The target was a DUF7344 domain-containing protein from Halostagnicola, or possibly one domain of it: MSRETAYRLLSKSRRRHLLTLLFELEEESLETLGRKIAARETDESPSDVPERTYTRVVTALIHCHIPYLADYGLVDYDRETRTVTLETAARERFPFQTTEEQFFTSLAD

The starting antibody Fv, numbered sequentially along each chain, was: VH: QVQLQESGPGLVAPSQSLSITCTVSGFPLSYYSVNWVRQPPGKGLEWLGMISGLGSTLYNSALKSRLSISKDNSKSQVFLKMNSLHTDDTARYYCARRRYKALLYWGQGTTLTVSS VL: DIVLTQSPASLSASVGETVTITCRASGNIEGVLAWYQQKQGKSPQLLVYYASRLADGVPSRFSGSGSGTQYSLKINSLQPEDFGSYYCQHAEDLTVTFGGGTKLEIK

Backbone model:
């Protein structure tokens, strides 16, 4: 993956949040990812996220961001279990990610 | 292929410390978490804690004050340390790797006996 | 924290019988429930994940079901190799919680 492609993939905060969560969780349900991302975007606890906000995030993940990341082999989505898994390619490209700042620093190859 | 194998001292006196090593192969520790589970003789499974690929740790809250999990990524080893052992800590100790929000890959376990 | 309550704690059955083991969660776990089989002296083996999905190599006589707080493992037409202990398990983020176990013995 080129450096320019990596910067483009990370241009959306929602994709950065998704990858940051998956680097720690390894795999997680679409619903839980959506709740955690919505909570981060609204500065709320996951339990306090409005249903409409949660639905918008999940919709964008399933129809846009997950397919985009999957096309580059960075995540896998299992439709039967509705689970998103971080693939080895993402871990090989972005080792030791814990924050957005560290993530961009690792792209300085 | 994913493999995990535990090794430990077998027998330890009360009040001493335990150190058990989980040696893994088939996956890098920098990418994947490792979980620790124990099982006292004739009893059920008890999750002890985990260390993530990034090095974050979580512990069973009931045991947190006595547990420490660490690792050496270059040696493919994860370490479980438990202080202030009691006879109730007698158990088979497992390391395991998660998949599907479950523990899919298990070591064979190593038995710890805490006895005078 | 989620607590898992298995029942029964022990169960006697004959080869050829059908048995059901239950696991009740203290709160909604949204189908994030696994079942394990453990034969004496061996490590646990994953049977079912996400409440109803069979792990690779698990015979079709095993089935999982349930939603919300109530889950079941069903074993149709018991075989001699099915006797042992069974555990349910839930995971929340990175934490893992086990049920108390069910010992399945030959009658």
């Amino acid at each position: 993956m080129s450096r320019e492609t990596a910067y483009r993939l990370l241009s959306k905060s929602r994709r950065r949040h998704l990858l940051t969560l998956l680097f720690e969780l390894e795999e997680e349900s679409l619903e839980t990812l959506g709740r955690k991302i919505a909570a981060r975007e609204t500065d709320e606890s996951p339990s306090d996220v409005p249903e409409r906000t949660y639905t918008r995030v999940v919709t964008a993940l399933i129809h846009c961001h997950i397919p985009y990341l999957a096309d580059y082999g960075l995540v896998d989505y299992d439709r039967e279990t509705r689970t998103v898994t971080l693939e080895t390619a993402a871990r090989e490209r972005f080792p030791f990610q814990t924050t957005e700042e560290q993530f961009f620093t690792s792209l300085a190859d | 292929q994913v493999q995990l194998q535990e090794s430990g001292p077998g027998l330890v006196a009360p009040s001493q410390s335990l150190s058990i090593t989980c040696t893994v192969s088939g996956f890098p520790l920098s990418y994947y978490s490792v979980n620790w589970v124990r099982q006292p003789p004739g009893k059920g499974l008890e999750w002890l804690g985990m260390i993530s690929g990034l090095g974050s740790t979580l512990y069973n809250s009931a045991l947190k004050s006595r547990l420490s999990i660490s690792k050496d990524n270059s040696k493919s080893q994860v370490f479980l340390k438990m202080n202030s052992l009691h006879t109730d800590d007698t158990a088979r100790y497992y390391c395991a790797r998660r998949r599907y929000k479950a523990l899919l890959y298990w070591g064979q376990g190593t038995t710890l006996t805490v006895s005078s | 924290d989620i607590v898992l309550t298995q029942s029964p704690a022990s169960l006697s059955a004959s080869v050829g019988e059908t048995v059901t083991i239950t696991c009740r969660a203290s709160g909604n776990i949204e189908g994030v429930l696994a079942w394990y089989q453990q034969k004496q002296g061996k490590s646990p083996q994953l049977l079912v994940y996400y409440a109803s999905r069979l792990a690779d190599g698990v015979p079709s006589r095993f089935s999982g079901s349930g939603s919300g707080t109530q889950y079941s493992l069903k074993i149709n037409s018991l075989q001699p190799e099915d006797f042992g202990s069974y555990y349910c398990q839930h995971a929340e983020d990175l934490t893992v919680t086990f049920g108390g176990g069910t010992k399945l013995e030959i009658k």

All structures and binding outcomes here are predictions drawn from modeled interfaces, and none was measured.

The first variant, heavy S56T, was predicted to improve binding over the starting design. Serine at this CDR-H2 position hydrogen-bonded to target E24, and threonine kept that bond. Its added methyl group may have steadied the hydroxyl in a useful orientation. Elsewhere, light R53 came to rest against target T81. This variant became the baseline.

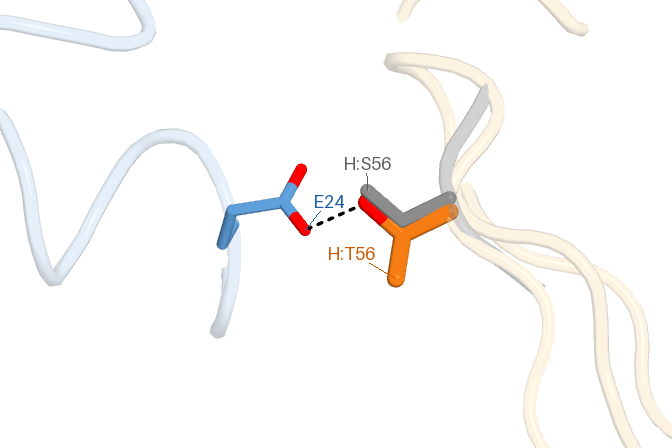
Heavy S56T beside target E24, with the old side chain in gray, the new one in orange and the target in blue. Throughout, dashed lines are the polar contacts of just the one model drawn; the description keeps to bonds found in a majority of the models.

Heavy L29V/T57E was predicted to improve binding. Neither position, 29 in CDR-H1 or 57 in CDR-H2, made lasting contact with the target before or after. The visible change was at heavy L54, which gained a hydrophobic contact with target F96. A small adjustment of the loops is a possible cause, but the contacts did not show which edit mattered. Both were carried into the baseline.

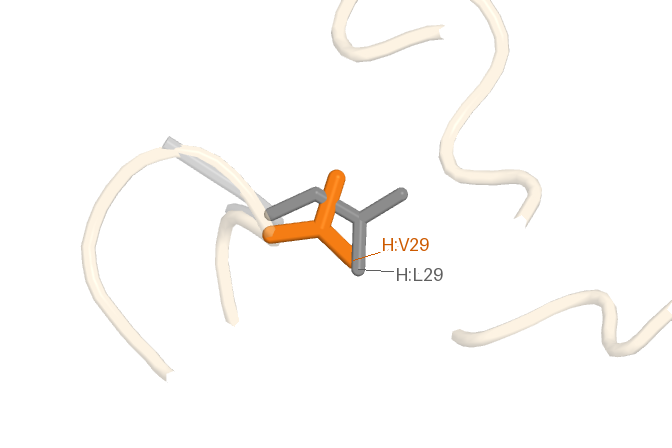
Heavy L29V, with no target residue near enough to be drawn.

Heavy L54I with light Y50F was predicted to impair binding severely. In the baseline, heavy L54 in CDR-H2 lay against target F23, E24 and F96, while light Y50 in CDR-L2 touched target T81 and T83 and hydrogen-bonded to the latter. The variant could not be placed reliably on the target. Isoleucine branches closer to the backbone than leucine, and phenylalanine lacks tyrosine's hydroxyl, so either seemingly mild edit could have been responsible. Neither was kept.

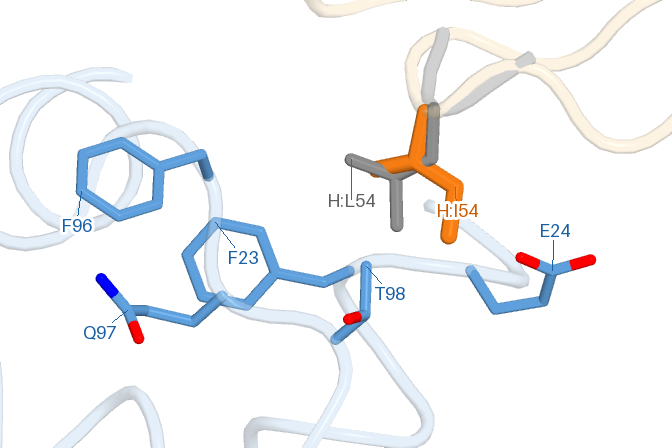
Heavy L54I with target F23, E24, F96, Q97 and T98.

For heavy Y32I/K101R, the prediction was also a large impairment of binding. Isoleucine in CDR-H1 lost the tyrosine's hydrogen bond to target T88 and only grazed target E26. In CDR-H3, arginine preserved the lysine's salt bridge to target E28 and added contact with target E27, including a backbone hydrogen bond. Heavy R97 gained a salt bridge to target E26, but heavy S33 lost a hydrogen bond to it, heavy L54 left target F96, and light Y50 lost its bond to target T83. The new contacts apparently did not offset these losses, and the pair was discarded.

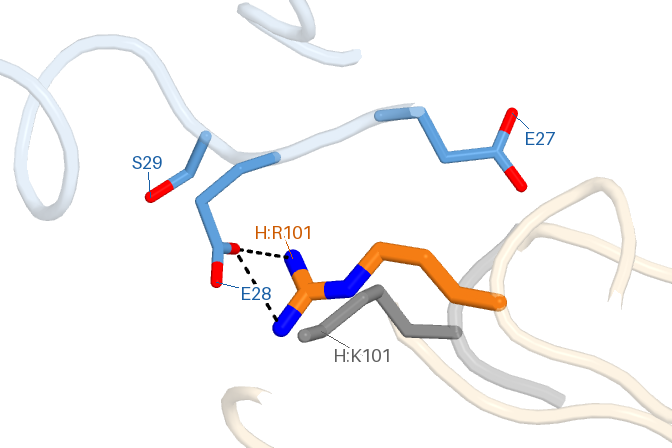
Heavy K101R near target E27, E28 and S29.

Light L94I was predicted to impair binding. This CDR-L3 leucine had nestled against target E24 and L25, whereas isoleucine merely brushed L25. The two side chains are equal in size and similarly hydrophobic, so the difference probably lay in shape, with leucine carrying its branch farther out toward the target. Leucine stayed.

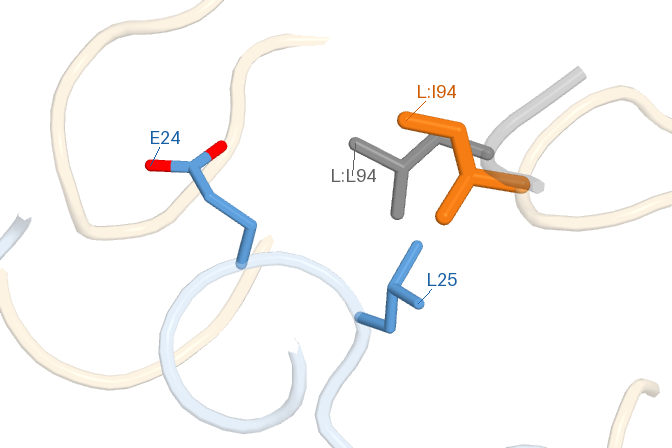
Light L94I next to target E24 and L25.

Heavy S52T with light R53H left predicted binding about the same. Threonine in CDR-H2 retained the serine's hydrogen bond to target E24 and also leaned against that residue. In CDR-L2, arginine had formed salt bridges with target D78 and E80 and touched target T81. Histidine, shorter and mostly uncharged, touched E80 and T81 without the bridges, and light Y50 lost its hydrogen bond to target T83. Either both edits were tolerated or one compensated for the other. The baseline did not change.

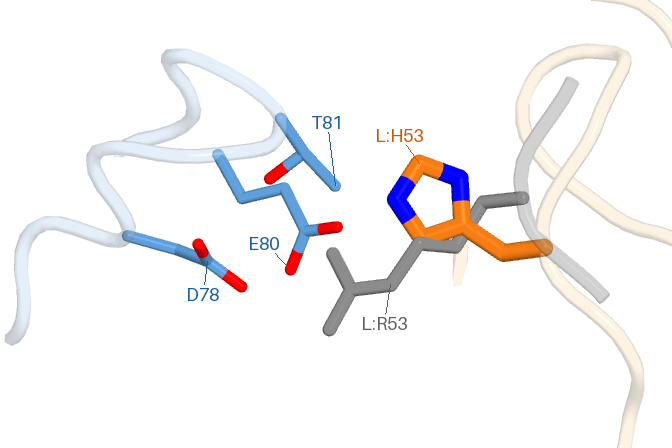
Light R53H with target D78, E80 and T81.

Combining heavy Y32T with light R53K was predicted to impair binding. Threonine, like isoleucine before it, lost the hydrogen bond to target T88 and made only glancing contact with target E26. Lysine still bridged to target E80 and touched target T81, but let go of target D78. Heavy L54 also slipped off target F96. Since the histidine variant had lost its light 53 bridges at no net cost, suspicion fell more on the missing tyrosine, though this pair could not prove it. Both edits were dropped.

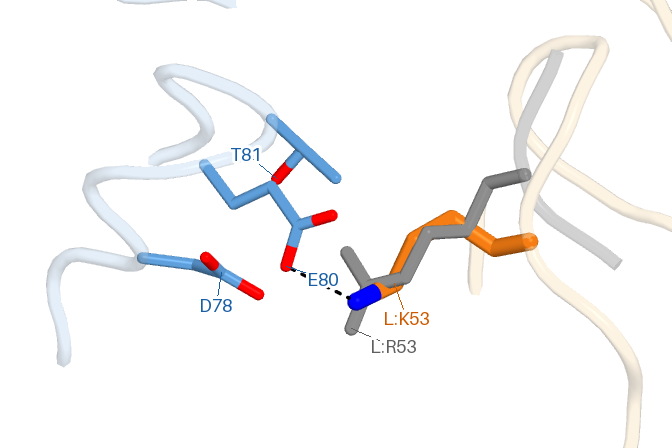
Light R53K with target D78, E80 and T81.

Heavy L54Y on its own was predicted to impair binding sharply. Tyrosine kept contact with target F23 and F96, reached target Q97 and hydrogen-bonded to the backbone of F96, but it gave up leucine's contact with target E24. An aromatic ring might seem a natural partner for phenylalanines, yet the result suggested that this site favored leucine's particular size and shape. The edit was set aside.

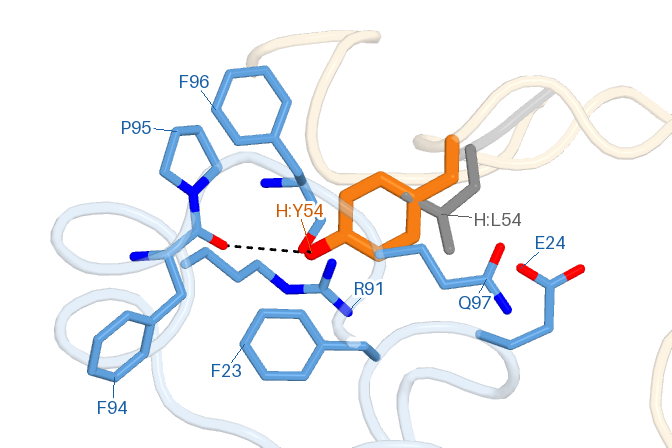
Heavy L54Y among target residues including F23, E24, F96 and Q97.

A large impairment of binding was predicted for heavy S52N. Serine had hydrogen-bonded to the side chain of target E24, whereas asparagine bonded to its backbone instead. A short hydroxyl side chain, whether serine or threonine, seemed better placed than the longer amide to meet the carboxylate. Serine was retained.

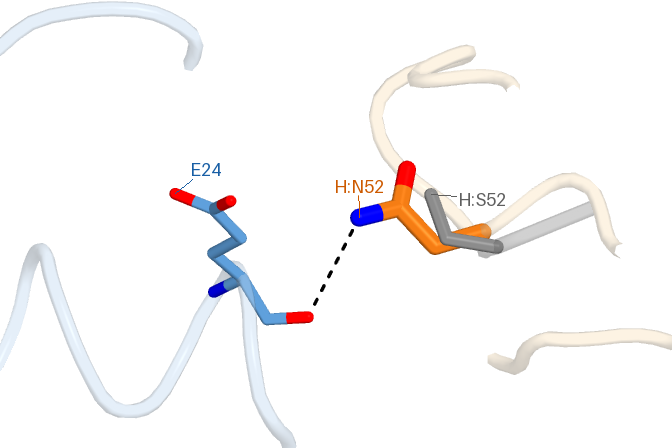
Heavy S52N beside target E24.

Heavy S52F together with light Y50S was predicted to impair binding greatly. No dependable bound arrangement emerged, so the new contacts could not be read. Phenylalanine put a bulky ring in place of the hydroxyl that had bonded to target E24, and serine removed the ring that had covered target T81 and T83. Either change could plausibly have unseated the antibody, and neither went forward.

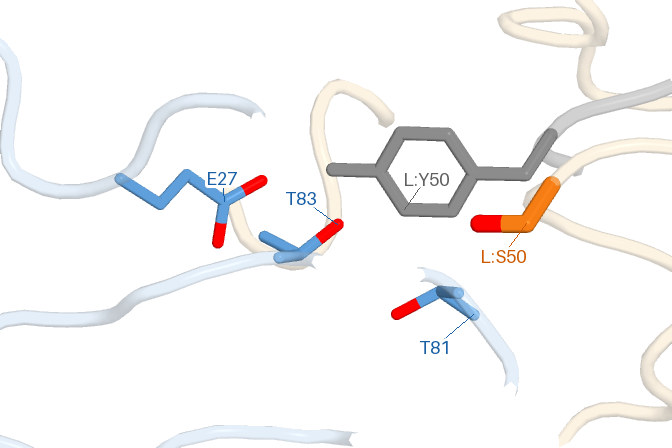
Light Y50S with target E27, T81 and T83.

With light L94Y, binding was predicted to be strongly impaired. Tyrosine lay against target E24 and L25 just as leucine had, so the contacts alone did not explain the result. A larger, more rigid side chain may touch the same neighbors while fitting them less well. The baseline kept its leucine.

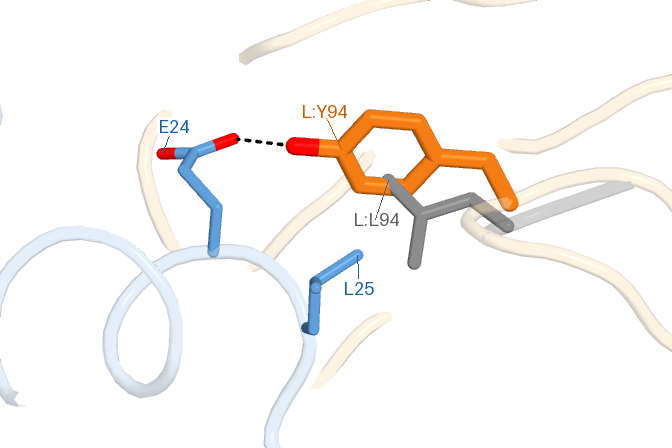
Light L94Y against target E24 and L25.

Light E30N/D93E was predicted to improve binding. In CDR-L1, asparagine gave up the glutamate's salt bridge to target R35 and made no stable contact of its own. In CDR-L3, aspartate had touched target L25 and bridged to target K36, but sat close to the like charge of target E28. Glutamate kept the bridge and lay along K36, away from both L25 and E28. Light Y50 also gained a hydrogen bond to target E27. Relief of charge repulsion is a reasonable explanation, although the two edits were not separated. This variant became the baseline.

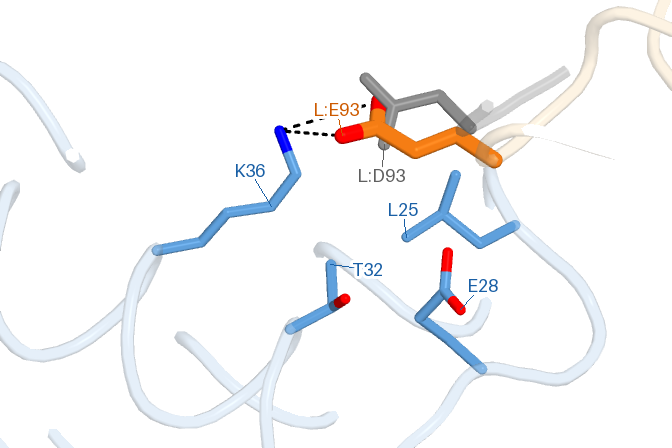
Light D93E with target L25, E28, T32 and K36.

Light L94G was predicted to impair binding. Without a side chain, the position lost target E24 and scarcely reached target L25. Other residues found new partners: light E93 made a backbone hydrogen bond to target E28 and touched target T32, and heavy L54 met target Q97. These evidently did not replace the leucine, which had now fared better than a smaller, a larger and a differently branched residue. Glycine was not adopted.

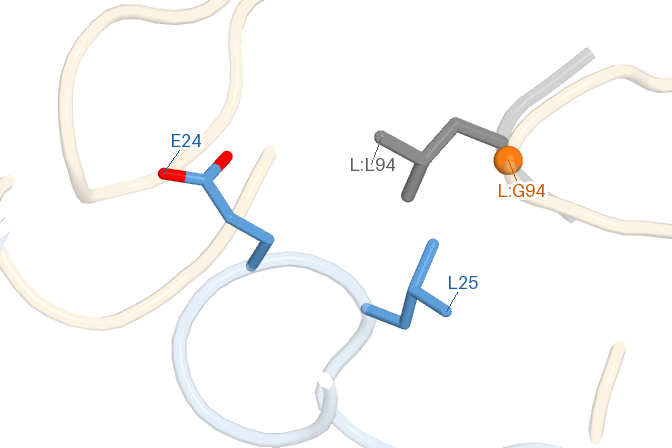
Light L94G near target E24 and L25.

The pairing of heavy R98K and light A55E was predicted to impair binding. Arginine in CDR-H3 had hydrogen-bonded to the backbone of target L25, while the shorter lysine only skimmed target E26. Light 55, in CDR-L2, had no persistent target contact as either residue. Light L94 lost its contact with target E24, though light E93 gained a backbone hydrogen bond to target E28. Losing the arginine's bond was the more direct explanation, but an added negative charge near an acidic surface could also have contributed. Neither edit was kept.

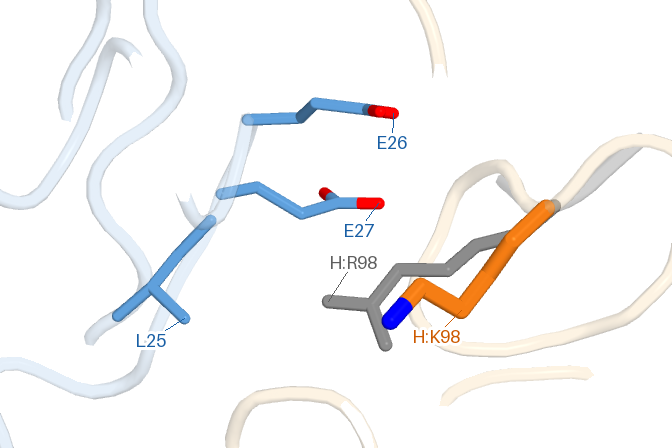
Heavy R98K with target L25, E26 and E27.

Heavy S52G/L54F was predicted to impair binding drastically. In this baseline, heavy S52 bonded to target E24 and heavy L54 rested on target F23, E24 and T98. The variant's position on the target was too uncertain to interpret. Removing a hydroxyl and enlarging the nearby leucine altered two parts of the same grip around E24, and their effects could not be told apart. The baseline stood.

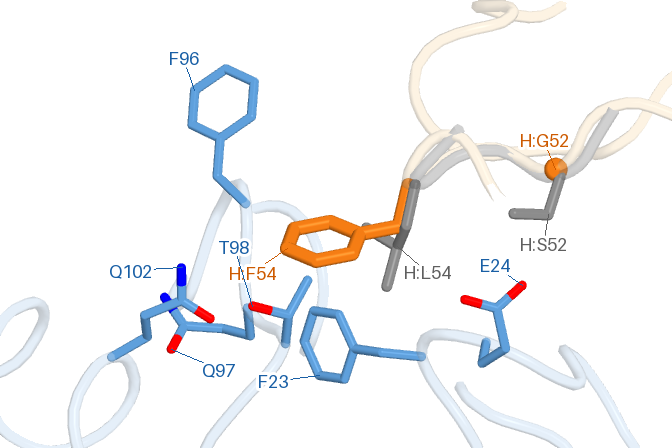
Heavy S52G/L54F laid onto the baseline's pose, with target residues including F23, E24, F96 and T98.

Heavy E57T with light E93D, which restored two starting residues, was predicted to impair binding. Heavy 57 remained out of regular contact. Aspartate at light 93 kept the salt bridge to target K36 but no longer lay along it, and again approached target E28. Heavy K101 and light Y50 lost hydrogen bonds to target E27, and light R53 lost its bridge to target D78. This supported the repulsion argument for glutamate at light 93, without excluding a role for heavy 57. Both glutamates stayed.

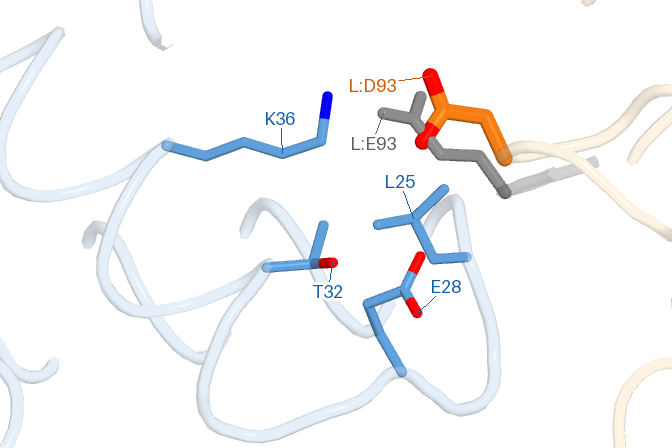
Light E93D with target L25, E28, T32 and K36.

For heavy Y31K/L54F, impaired binding was predicted. Lysine in CDR-H1 kept the backbone hydrogen bond to target R91, but traded the tyrosine's packing against R91 for contact with target F23 and E92. Phenylalanine held target F23 and E24 and reached T20 and F96 instead of T98. Heavy S30 met target F96, heavy Y32 moved from target T88 to R91 and E92, and light Y50 stopped packing against target T83. Phenylalanine at heavy 54 was thus compatible with a modeled complex, but the rearranged interface appeared less favorable. The pair was not carried forward.

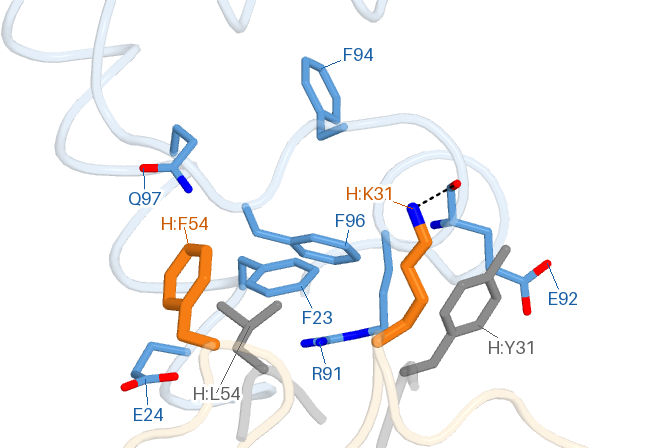
Heavy Y31K/L54F with target residues including F23, E24, R91, E92 and F96.

Heavy T56Y was predicted to impair binding severely. Threonine had hydrogen-bonded to target E24, and with tyrosine no trustworthy placement was found. Tyrosine also has a hydroxyl, but holds it at the far end of a ring. As both serine and threonine made the bond, the position probably needed a small side chain with its hydroxyl near the backbone. Threonine remained.

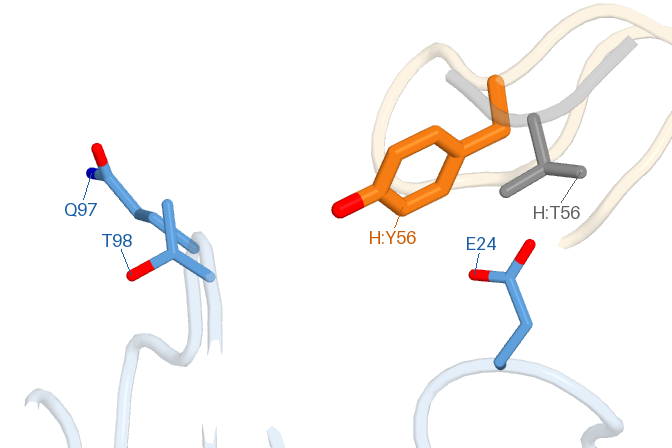
Heavy T56Y near target E24, Q97 and T98.

The best design overall carried heavy L29V/S56T/T57E and light E30N/D93E. It was predicted to bind far better than the start, with moderate confidence in the modeled interface.

Its sequence was: VH: QVQLQESGPGLVAPSQSLSITCTVSGFPVSYYSVNWVRQPPGKGLEWLGMISGLGTELYNSALKSRLSISKDNSKSQVFLKMNSLHTDDTARYYCARRRYKALLYWGQGTTLTVSS VL: DIVLTQSPASLSASVGETVTITCRASGNINGVLAWYQQKQGKSPQLLVYYASRLADGVPSRFSGSGSGTQYSLKINSLQPEDFGSYYCQHAEELTVTFGGGTKLEIK

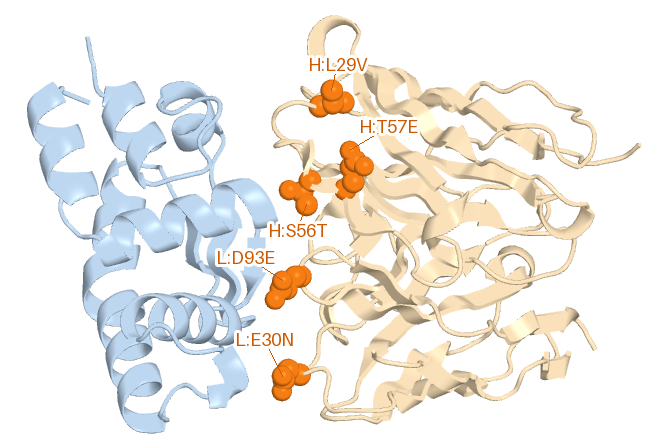
The final complex, with the target in pale blue, the antibody in pale orange and the side chains that differ from the start as orange spheres.

Taken together, the predictions favored a close fit around target F23, E24 and L25. That meant small hydroxyl side chains for E24, serine or perhaps threonine at heavy 52 and threonine at heavy 56, flanked by leucines at heavy 54 and light 94. Along the adjoining stretch, heavy R98 bonded to the backbone of target L25, heavy S33 to target E26, and heavy Y100 and K101 to target E27, with K101 also pairing with target E28. Glutamate at light 93 appeared to engage target K36 while staying clear of E28.

The favored designs also kept tyrosines at heavy 31, heavy 32 and light 50, facing target R91, T88 and T81/T83 respectively, although these were only ever replaced alongside other edits. Light R53 complemented target D78 and E80, but its salt bridges seemed less essential. The predictions argued against bulkier residues at heavy 52, 54 and 56, against reshaping light L94, and probably against an acidic side chain close to target E28. New contacts alone were a poor guide, since several variants gained them and were still predicted to bind less well.